# Substitutions in a minibinder against a Sel1 repeat protein

A proline on a target loop is the landmark of this site, with side chains from several binder helices gathered around its ring. The target is a Sel1 repeat family protein from Pseudomonadota, and the binder is a helical minibinder of 63 residues.

Target sequence: MRFVRNHRALLALSGAAALLTLAGPAAAGVEEAVKAMQAGDTATAEKELQVLVKERDPRAQFFAGLYIYGNPDSKFYDPNKATPMLLDAAERGYVPAMLPIAGAYAEGKGVPKSLSEAYKWVAIAERWHGPVTPQVYEQLVREMKPDEIEKAKAAAAAYTFKTK

Starting binder: MEELRKISEAAKKGKKLTKKDKKIIRKQSMDVLFEYNDDPSIADSEPPQIVFFLIFLLFFSIS

The predicted pose of the binder on its target:
């Protein structure tokens, strides 16, 4: 009885499965970096993640972008590094990066401020079954015009992930 | 999670994130985000929903 109900969910699972098939040495390196950050060893975490970020591993881009380069309390704080790596991961279908990048667009951190782009990324994340809540939309729409919202919805619906 | 839930509820009411709130979010969100990355099927549960709302606010907030 499910044959027509959720082709968008199938695409999301397909995208998640593709990311999971990149596991192995990259996944182990991200786990070690997360352990180092939890122990307060940001320098070791940055060193471990830097290699994987250069290889464009989306998990490494996400954790480094959030906790190393996108963290104002980090000695490596650099939003001009953080935002491009989060955006690269998001553009390739990595759902966890889509909400941080929406926030970066909403504030203009490492990218020109654009509420339209922020809304677009929230909508893409929701389309691919990310943990999006109404409160995220509420933060954006109170400052947006109706035509901006409609353009962002259309852009999200038409968006296709990069393959490289 | 109880601290993240309290921060989230306050933010829903319009309270701005304090420096202490931001440190708590960064410290306590990491395990949730790592677990979500390992098992995205938990997307509909409360921990990733709270964490992603707060992570969005971290980048949305000027301070």
């Amino acid at each position: 009885m499910r044959f027509v109900r959720n082709h968008r969910a199938l695409l999301a699972l397909s995208g998640a499965a593709a990311l999971l098939t990149l596991a192995g040495p990259a996944a182990a390196g991200v786990e070690e970096a997360v352990k180092a950050m939890q122990a307060g060893d940001t320098a070791t975490a940055e060193k471990e993640l830097q290699v994987l970020v250069k290889e464009r591993d989306p998990r490494a881009q996400f954790f480094a972008g959030l906790y190393i380069y996108g963290n104002p309390d980090s000695k490596f704080y650099d939003p001009n590094k953080a935002t491009p790596m989060l955006l690269d991961a998001a553009e390739r279908g990595y759902v966890p990066a889509m909400l941080p990048i929406a926030g970066a667009y909403a504030e203009g951190k490492g990218v020109p401020k654009s509420l339209s782009e922020a809304y677009k990324w929230v909508a893409i994340a929701e389309r691919w079954h990310g943990p999006v809540t109404p409160q995220v939309y509420e933060q954006l729409v109170r400052e947006m015009k109706p035509d901006e919202i409609e353009k962002a919805k259309a852009a999200a619906a038409a968006y296709t992930f990069k393959t490289k | 999670m109880e601290e993240l839930r309290k921060i989230s509820e306050a933010a829903k009411k319009g309270k701005k994130l304090t420096k202490k709130d931001k440190k708590i979010i960064r410290k306590q969100s990491m395990d949730v985000l790592f677990e979500y990355n390992d098992d995205p099927s938990i997307a509909d549960s409360e921990p990733p929903q709270i964490v992603f709302f707060l992570i969005f606010l971290l980048f949305f907030s000027i301070s």

All structures and binding changes here are computed predictions, unconfirmed by measurement.

## Candidate 1: D to K at position 38

Q: Is predicted binding weaker or stronger with this substitution?

A: Stronger. On binder helix 2, D38 has no steady partner, and neither does K38 in this model. Reversing the charge may suit the acidic target residue E31, but no contact here establishes that. K38 is carried forward.

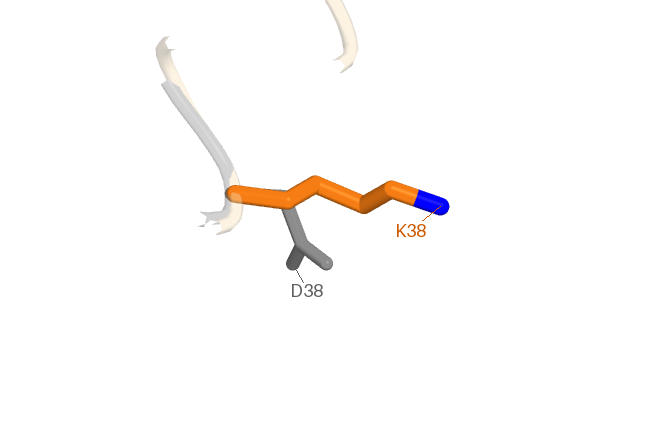
D to K at position 38, old side chain gray and new orange, with no target residue (blue in close-ups) near enough to draw. Throughout, dashed lines are the polar contacts of just the one model drawn; only those that persist from model to model count as bonds in the text.

## Candidate 2: F to L at position 34

Q: Could you say whether the binder is predicted to attach better than before?

A: Yes, it is. Leucine on helix 2 keeps phenylalanine's target partners, E31, V34 and F63. Binder K38 gains a salt bridge to target E31, while binder M30 loses a backbone hydrogen bond to target Y67. The smaller side chain may let the helix settle more favorably. L34 joins K38 in the best design so far.

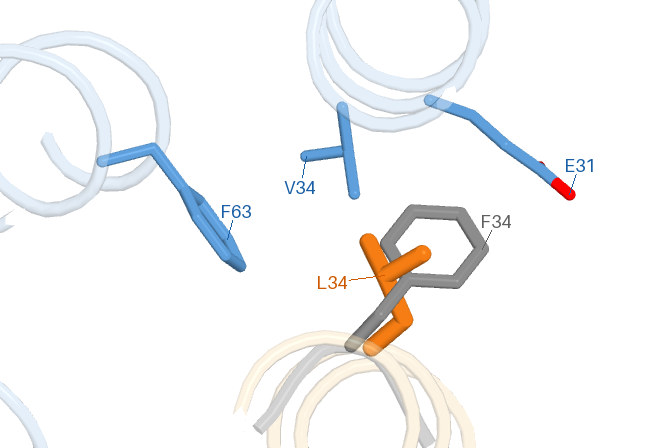
F to L at position 34, with target E31, V34 and F63.

## Candidate 3: N to F at position 37

Q: Does this substitution help, hurt or make no difference?

A: It hurts predicted binding. Binder N37, on helix 2, hydrogen-bonds to target Y94. Phenylalanine trades that bond for packing against target F62, F63, Y94 and P96, and binder L34, A43 and F52 each lose some contact. The extra bulk apparently fails to repay these losses, and N37 stays.

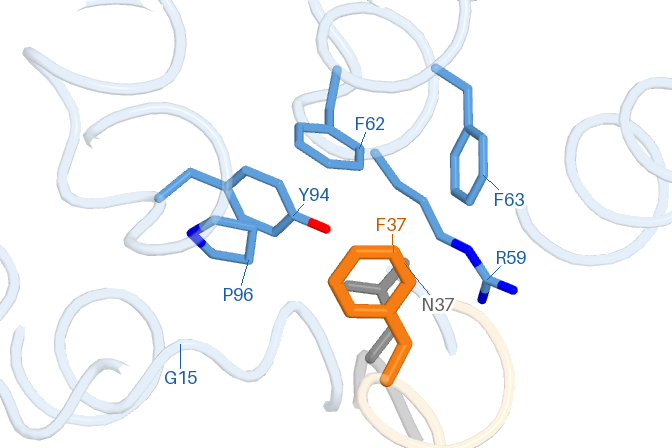
N to F at position 37, with target F62, F63, Y94 and P96.

## Candidate 4: S to P at position 61

Q: Weaker or stronger with proline here?

A: Neither, by prediction. Binder S61, in a loop, makes a backbone hydrogen bond to target E107. Proline, which lacks a backbone NH, rests against E107 instead, and binder F60 gains contact with target G103 and E107. The exchange seems even and is not kept.

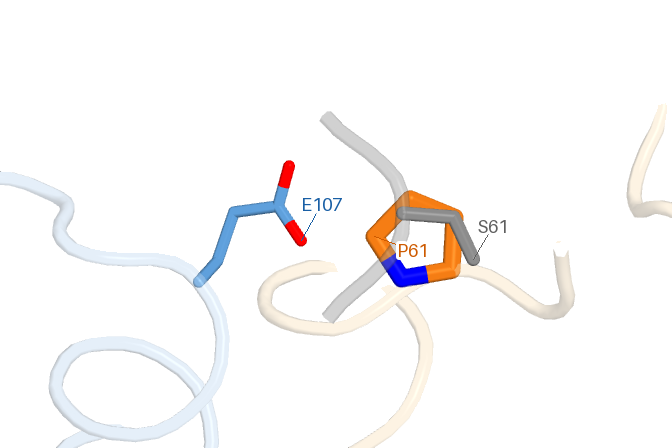
S to P at position 61, with target E107.

## Candidate 5: S to D at position 61

Q: Does the binder attach better with aspartate here?

A: No, it is predicted to attach about as before. The backbone hydrogen bond to target E107 survives, despite a new negative charge beside that glutamate. The side chain here seems to matter little, and S61 stays.

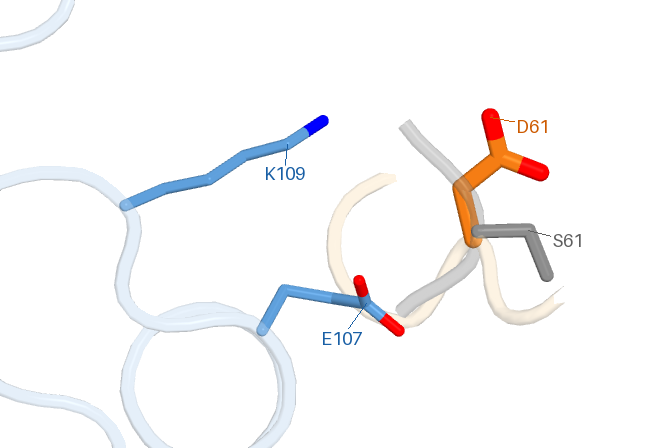
S to D at position 61, with target E107 and K109.

## Candidate 6: Y to Q at position 36 and F to Y at position 60

Q: How does this pair rate: helpful, harmful or neutral?

A: Harmful to predicted binding. Binder Y36, on helix 2, lies against target P96 and P131, whereas glutamine only grazes P131. On helix 4, binder F60 touches target A106 and L140. Tyrosine there keeps A106, exchanges L140 for target E107 and Q139, and hydrogen-bonds to target E143. Losing the ring between the prolines may be the cost, but this pair cannot separate the effects. Neither is kept.

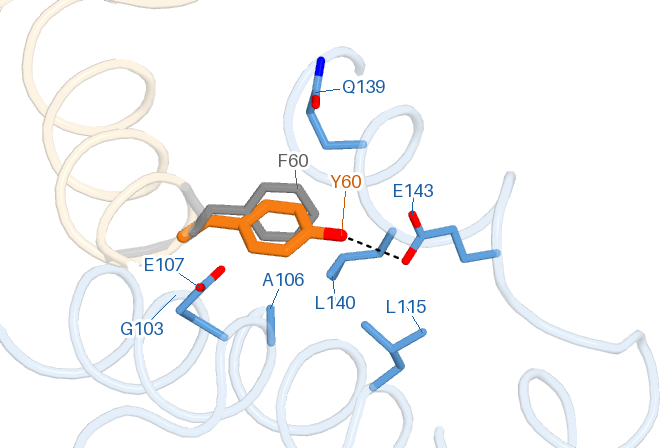
F to Y at position 60, with target A106, E107, Q139, L140 and E143.

## Candidate 7: A to E at position 43

Q: Is the binder weaker or stronger with glutamate here?

A: Weaker, by prediction. Both side chains reach target P131 from helix 3, but binder Q49 loses its contact with that proline. A longer, charged group probably suits the nonpolar ring less well than a methyl does. A43 stays.

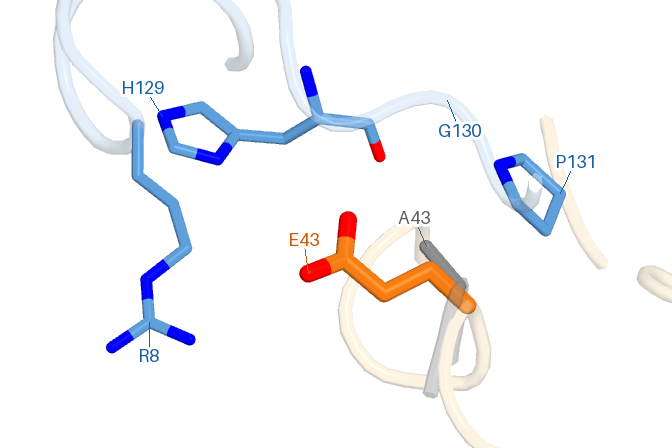
A to E at position 43, with target H129, G130 and P131.

## Candidate 8: F to L at position 52 and F to I at position 56

Q: Could you say whether this pair makes the binder attach better?

A: No, it is predicted to attach far less well. Both positions lie on helix 4. Leucine at 52 keeps target P96, L99 and P131 but loses V95. Binder F56 spans target L99, A102, G103, V136, Q139 and L140, while isoleucine reaches only L99, V132 and V136. Smaller side chains probably underfill this surface, though neither can be blamed alone. Both phenylalanines stay.

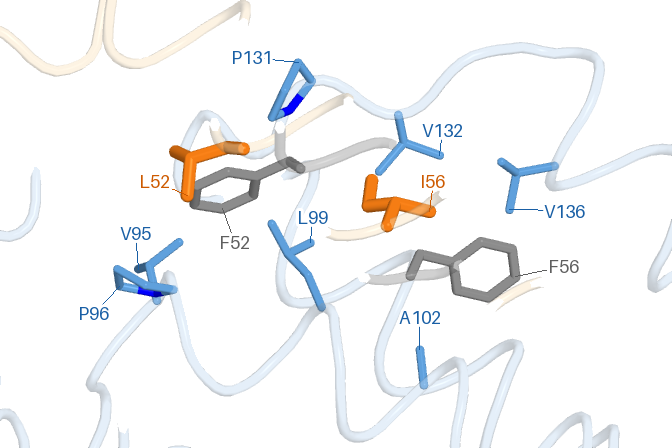
F to L at position 52 and F to I at position 56, with target P96, L99, P131 and V136.

## Candidate 9: F to M at position 52

Q: Is this substitution helpful, harmful or neutral?

A: Neutral for predicted binding. Methionine gives up target V95 but holds P96, L99 and P131. A flexible nonpolar chain can apparently stand in for the ring. With no gain, F52 stays.

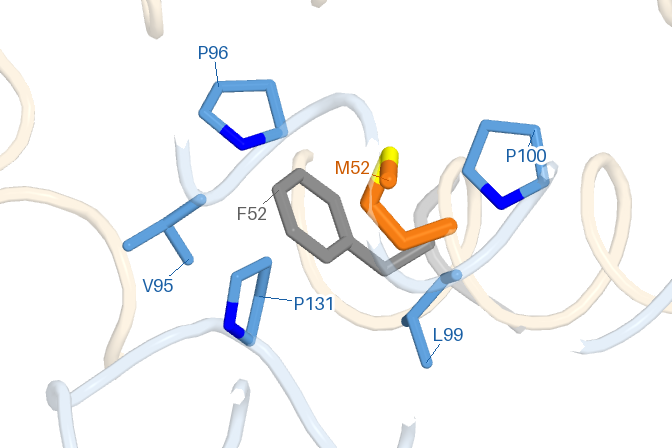
F to M at position 52, with target V95, P96, L99 and P131.

## Candidate 10: K to L at position 12 and Y to V at position 36

Q: Weaker or stronger with this pair?

A: Far weaker, by prediction. Leucine on helix 1 touches target Q135, as lysine does. Valine at 36 loses target P96 and P131, and binder P48, Q49 and F52 also shed contacts. That points toward short, branched valine, which also suits helices poorly, but its share is not isolated. Both are dropped.

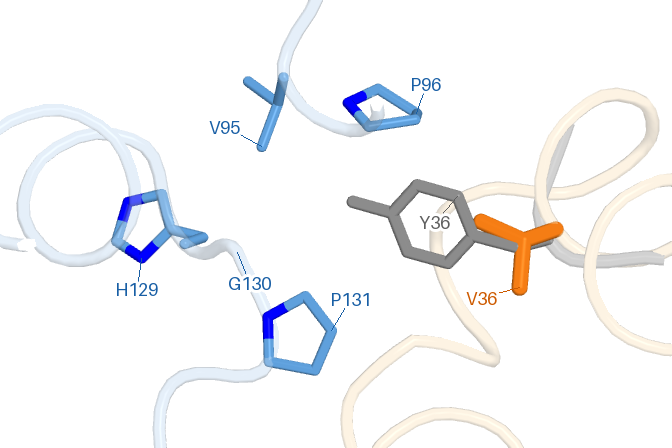
Y to V at position 36, with target V95, P96 and P131.

## Candidate 11: Q to I at position 49

Q: Does the binder attach better after this substitution?

A: No, modelled binding is about as before. Glutamine on helix 4 touches target P131 and T133, and isoleucine keeps only P131. Binder P48 also leaves that proline, while binder F60 gains target E107. These shifts appear to cost little, and Q49 stays.

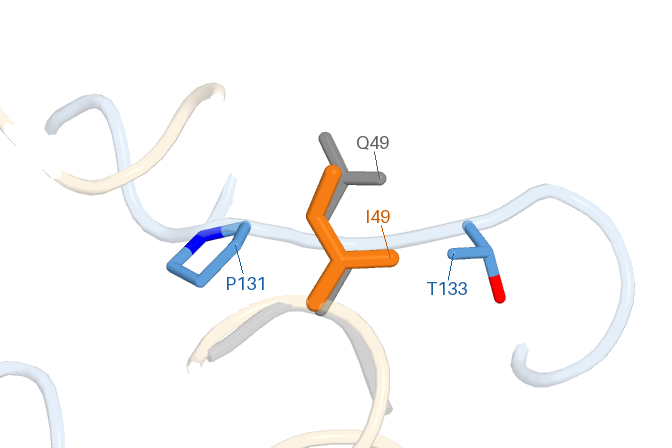
Q to I at position 49, with target P131 and T133.

## Candidate 12: F to Y at position 59

Q: Does tyrosine here help, hurt or make no difference?

A: It makes little predicted difference. The ring on helix 4 still meets target L66, P100, G103 and K109. It loses target A104 but hydrogen-bonds to the backbone of target G70, perhaps just repaying the cost of taking a hydroxyl out of water. Tyrosine is not kept.

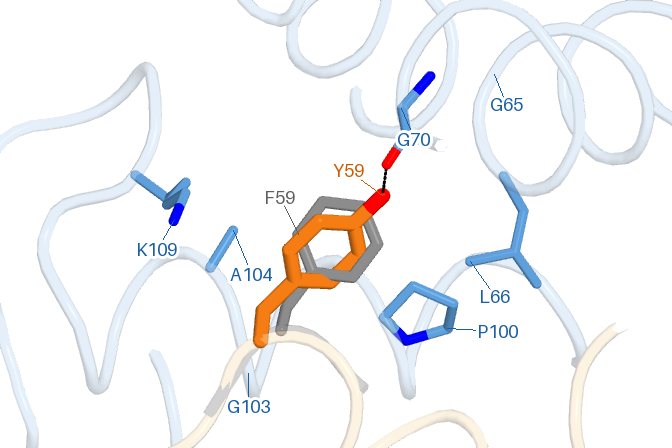
F to Y at position 59, with target L66, G70, P100, G103 and K109.

## Candidate 13: L to F at position 33

Q: Is binding weaker or stronger with phenylalanine here?

A: Neither, in the prediction. Both residues pack from helix 2 against target F62 and F63, with phenylalanine trading target Y67 for P96. This aromatic patch seems to accept either nonpolar shape. L33 stays.

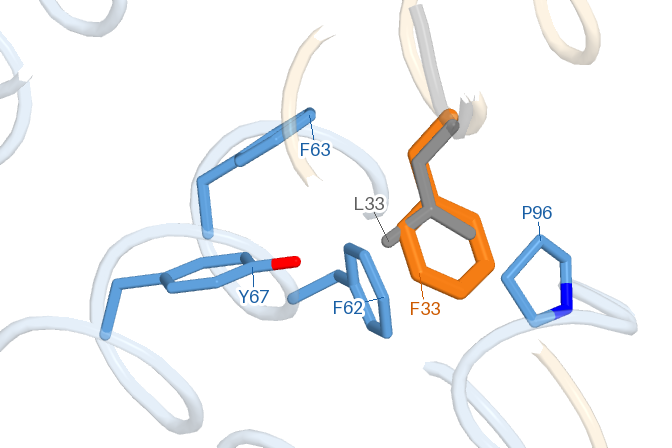
L to F at position 33, with target F62, F63, Y67 and P96.

## Candidate 14: F to D at position 56

Q: Could you say whether the binder now attaches better?

A: No, it is predicted to attach far less well. Aspartate abandons the ring's seat among target L99, V136 and L140, instead touching target V132 and T133 and hydrogen-bonding to the latter's backbone. The whole binder shifts, and its Y36 and A43 leave target P131. A small charged group probably cannot be buried in this largely nonpolar seat. F56 stays.

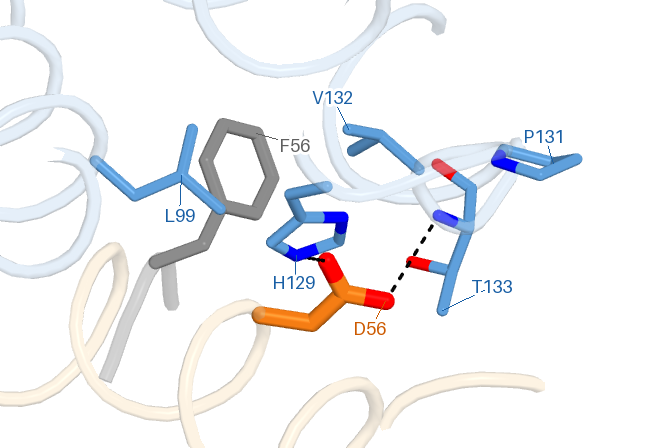
F to D at position 56, the old binder overlaid on the new pose, with target L99, P131, V132 and T133.

## Candidate 15: F to Y at position 52

Q: How does this rate: helpful, harmful or neutral?

A: Harmful to predicted binding. Tyrosine keeps phenylalanine's partners, adds target G130 and V132, and hydrogen-bonds to the backbone of target V95. These gains do not explain the decline. Since methionine is tolerated, burying or fitting the hydroxyl may be the cost. F52 stays.

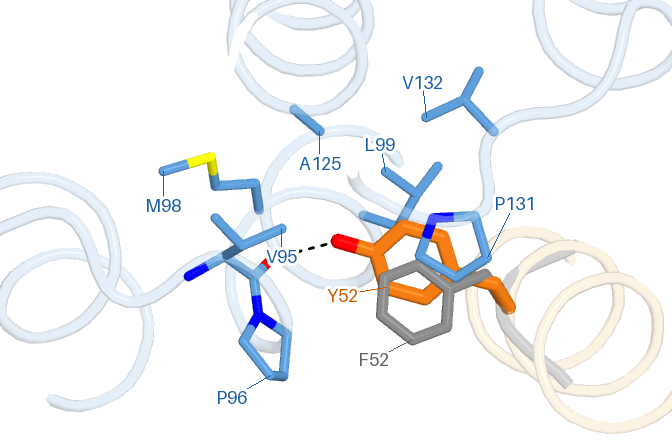
F to Y at position 52, with target V95, P96, L99, P131 and V132.

## Candidate 16: Y to L at position 36

Q: Weaker or stronger with leucine here?

A: Weaker, by prediction. Leucine loses target P131 and only brushes target L19 and P96. Aromatic faces stack well on proline rings, which may explain why every candidate replacing this tyrosine fares worse. Y36 stays.

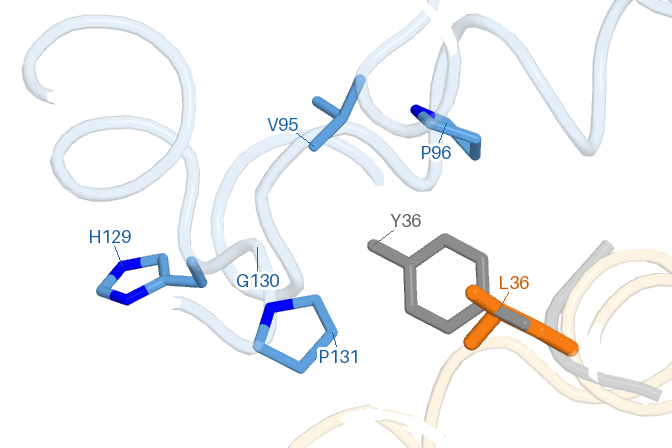
Y to L at position 36, with target V95, P96 and P131.

## Candidate 17: P to A at position 48 and F to T at position 59

Q: Does the binder attach better with this pair?

A: Yes, it is predicted to attach better. Alanine on helix 4 keeps proline's contact with target P131, though binder Y36 and Q49 lose theirs. Threonine gives up the ring's packing against target L66, A104 and K109, keeps P100 and G103, and hydrogen-bonds to the target backbone at P100 and A104. Those bonds, a less constrained helix, or both may be responsible. The substitutions are carried forward together.

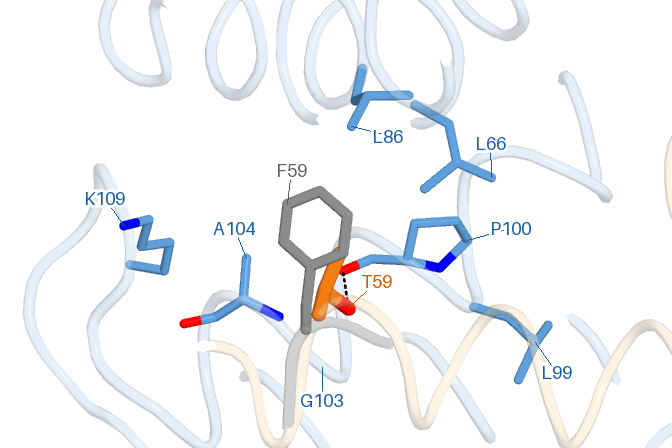
F to T at position 59, with target L66, P100, G103 and A104.

## The resulting design

Candidate 17 is the best overall, combining L34, K38, A48 and T59. Its predicted binding is far better than the starting binder's, and its interface is modelled with confidence.

Final binder: MEELRKISEAAKKGKKLTKKDKKIIRKQSMDVLLEYNKDPSIADSEPAQIVFFLIFLLTFSIS

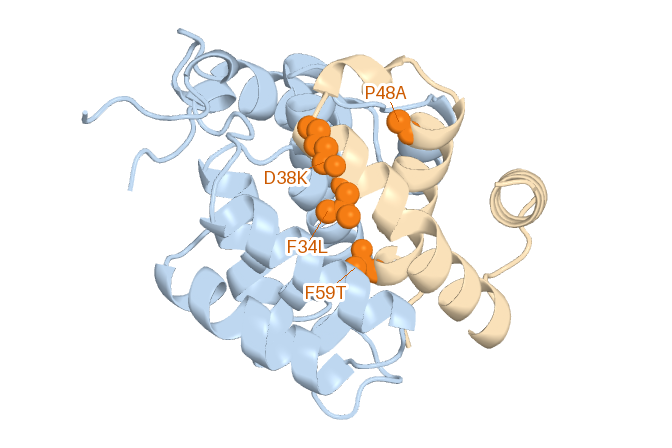
The final complex, target pale blue and binder pale orange, with side chains that differ from the start as orange spheres.

## What this target wants from a binder

The predictions favor an interface carried by binder helices 2 and 4. Helix 4 does best with phenylalanine at 56, among target L99, V136 and L140, and phenylalanine or methionine at 52. A small hydrogen-bonding threonine at 59 is favored when paired with alanine at 48.

On helix 2, they favor leucine or phenylalanine at 33, leucine at 34, tyrosine at 36 against target P96, asparagine at 37 bonded to target Y94, and lysine at 38 near target E31. Binder positions 49 and 61 tolerate the substitutions tried.

They disfavor acidic side chains at binder positions 43 and 56, phenylalanine at 37, tyrosine at 52, losing the ring at 36, and shrinking 52 and 56 together.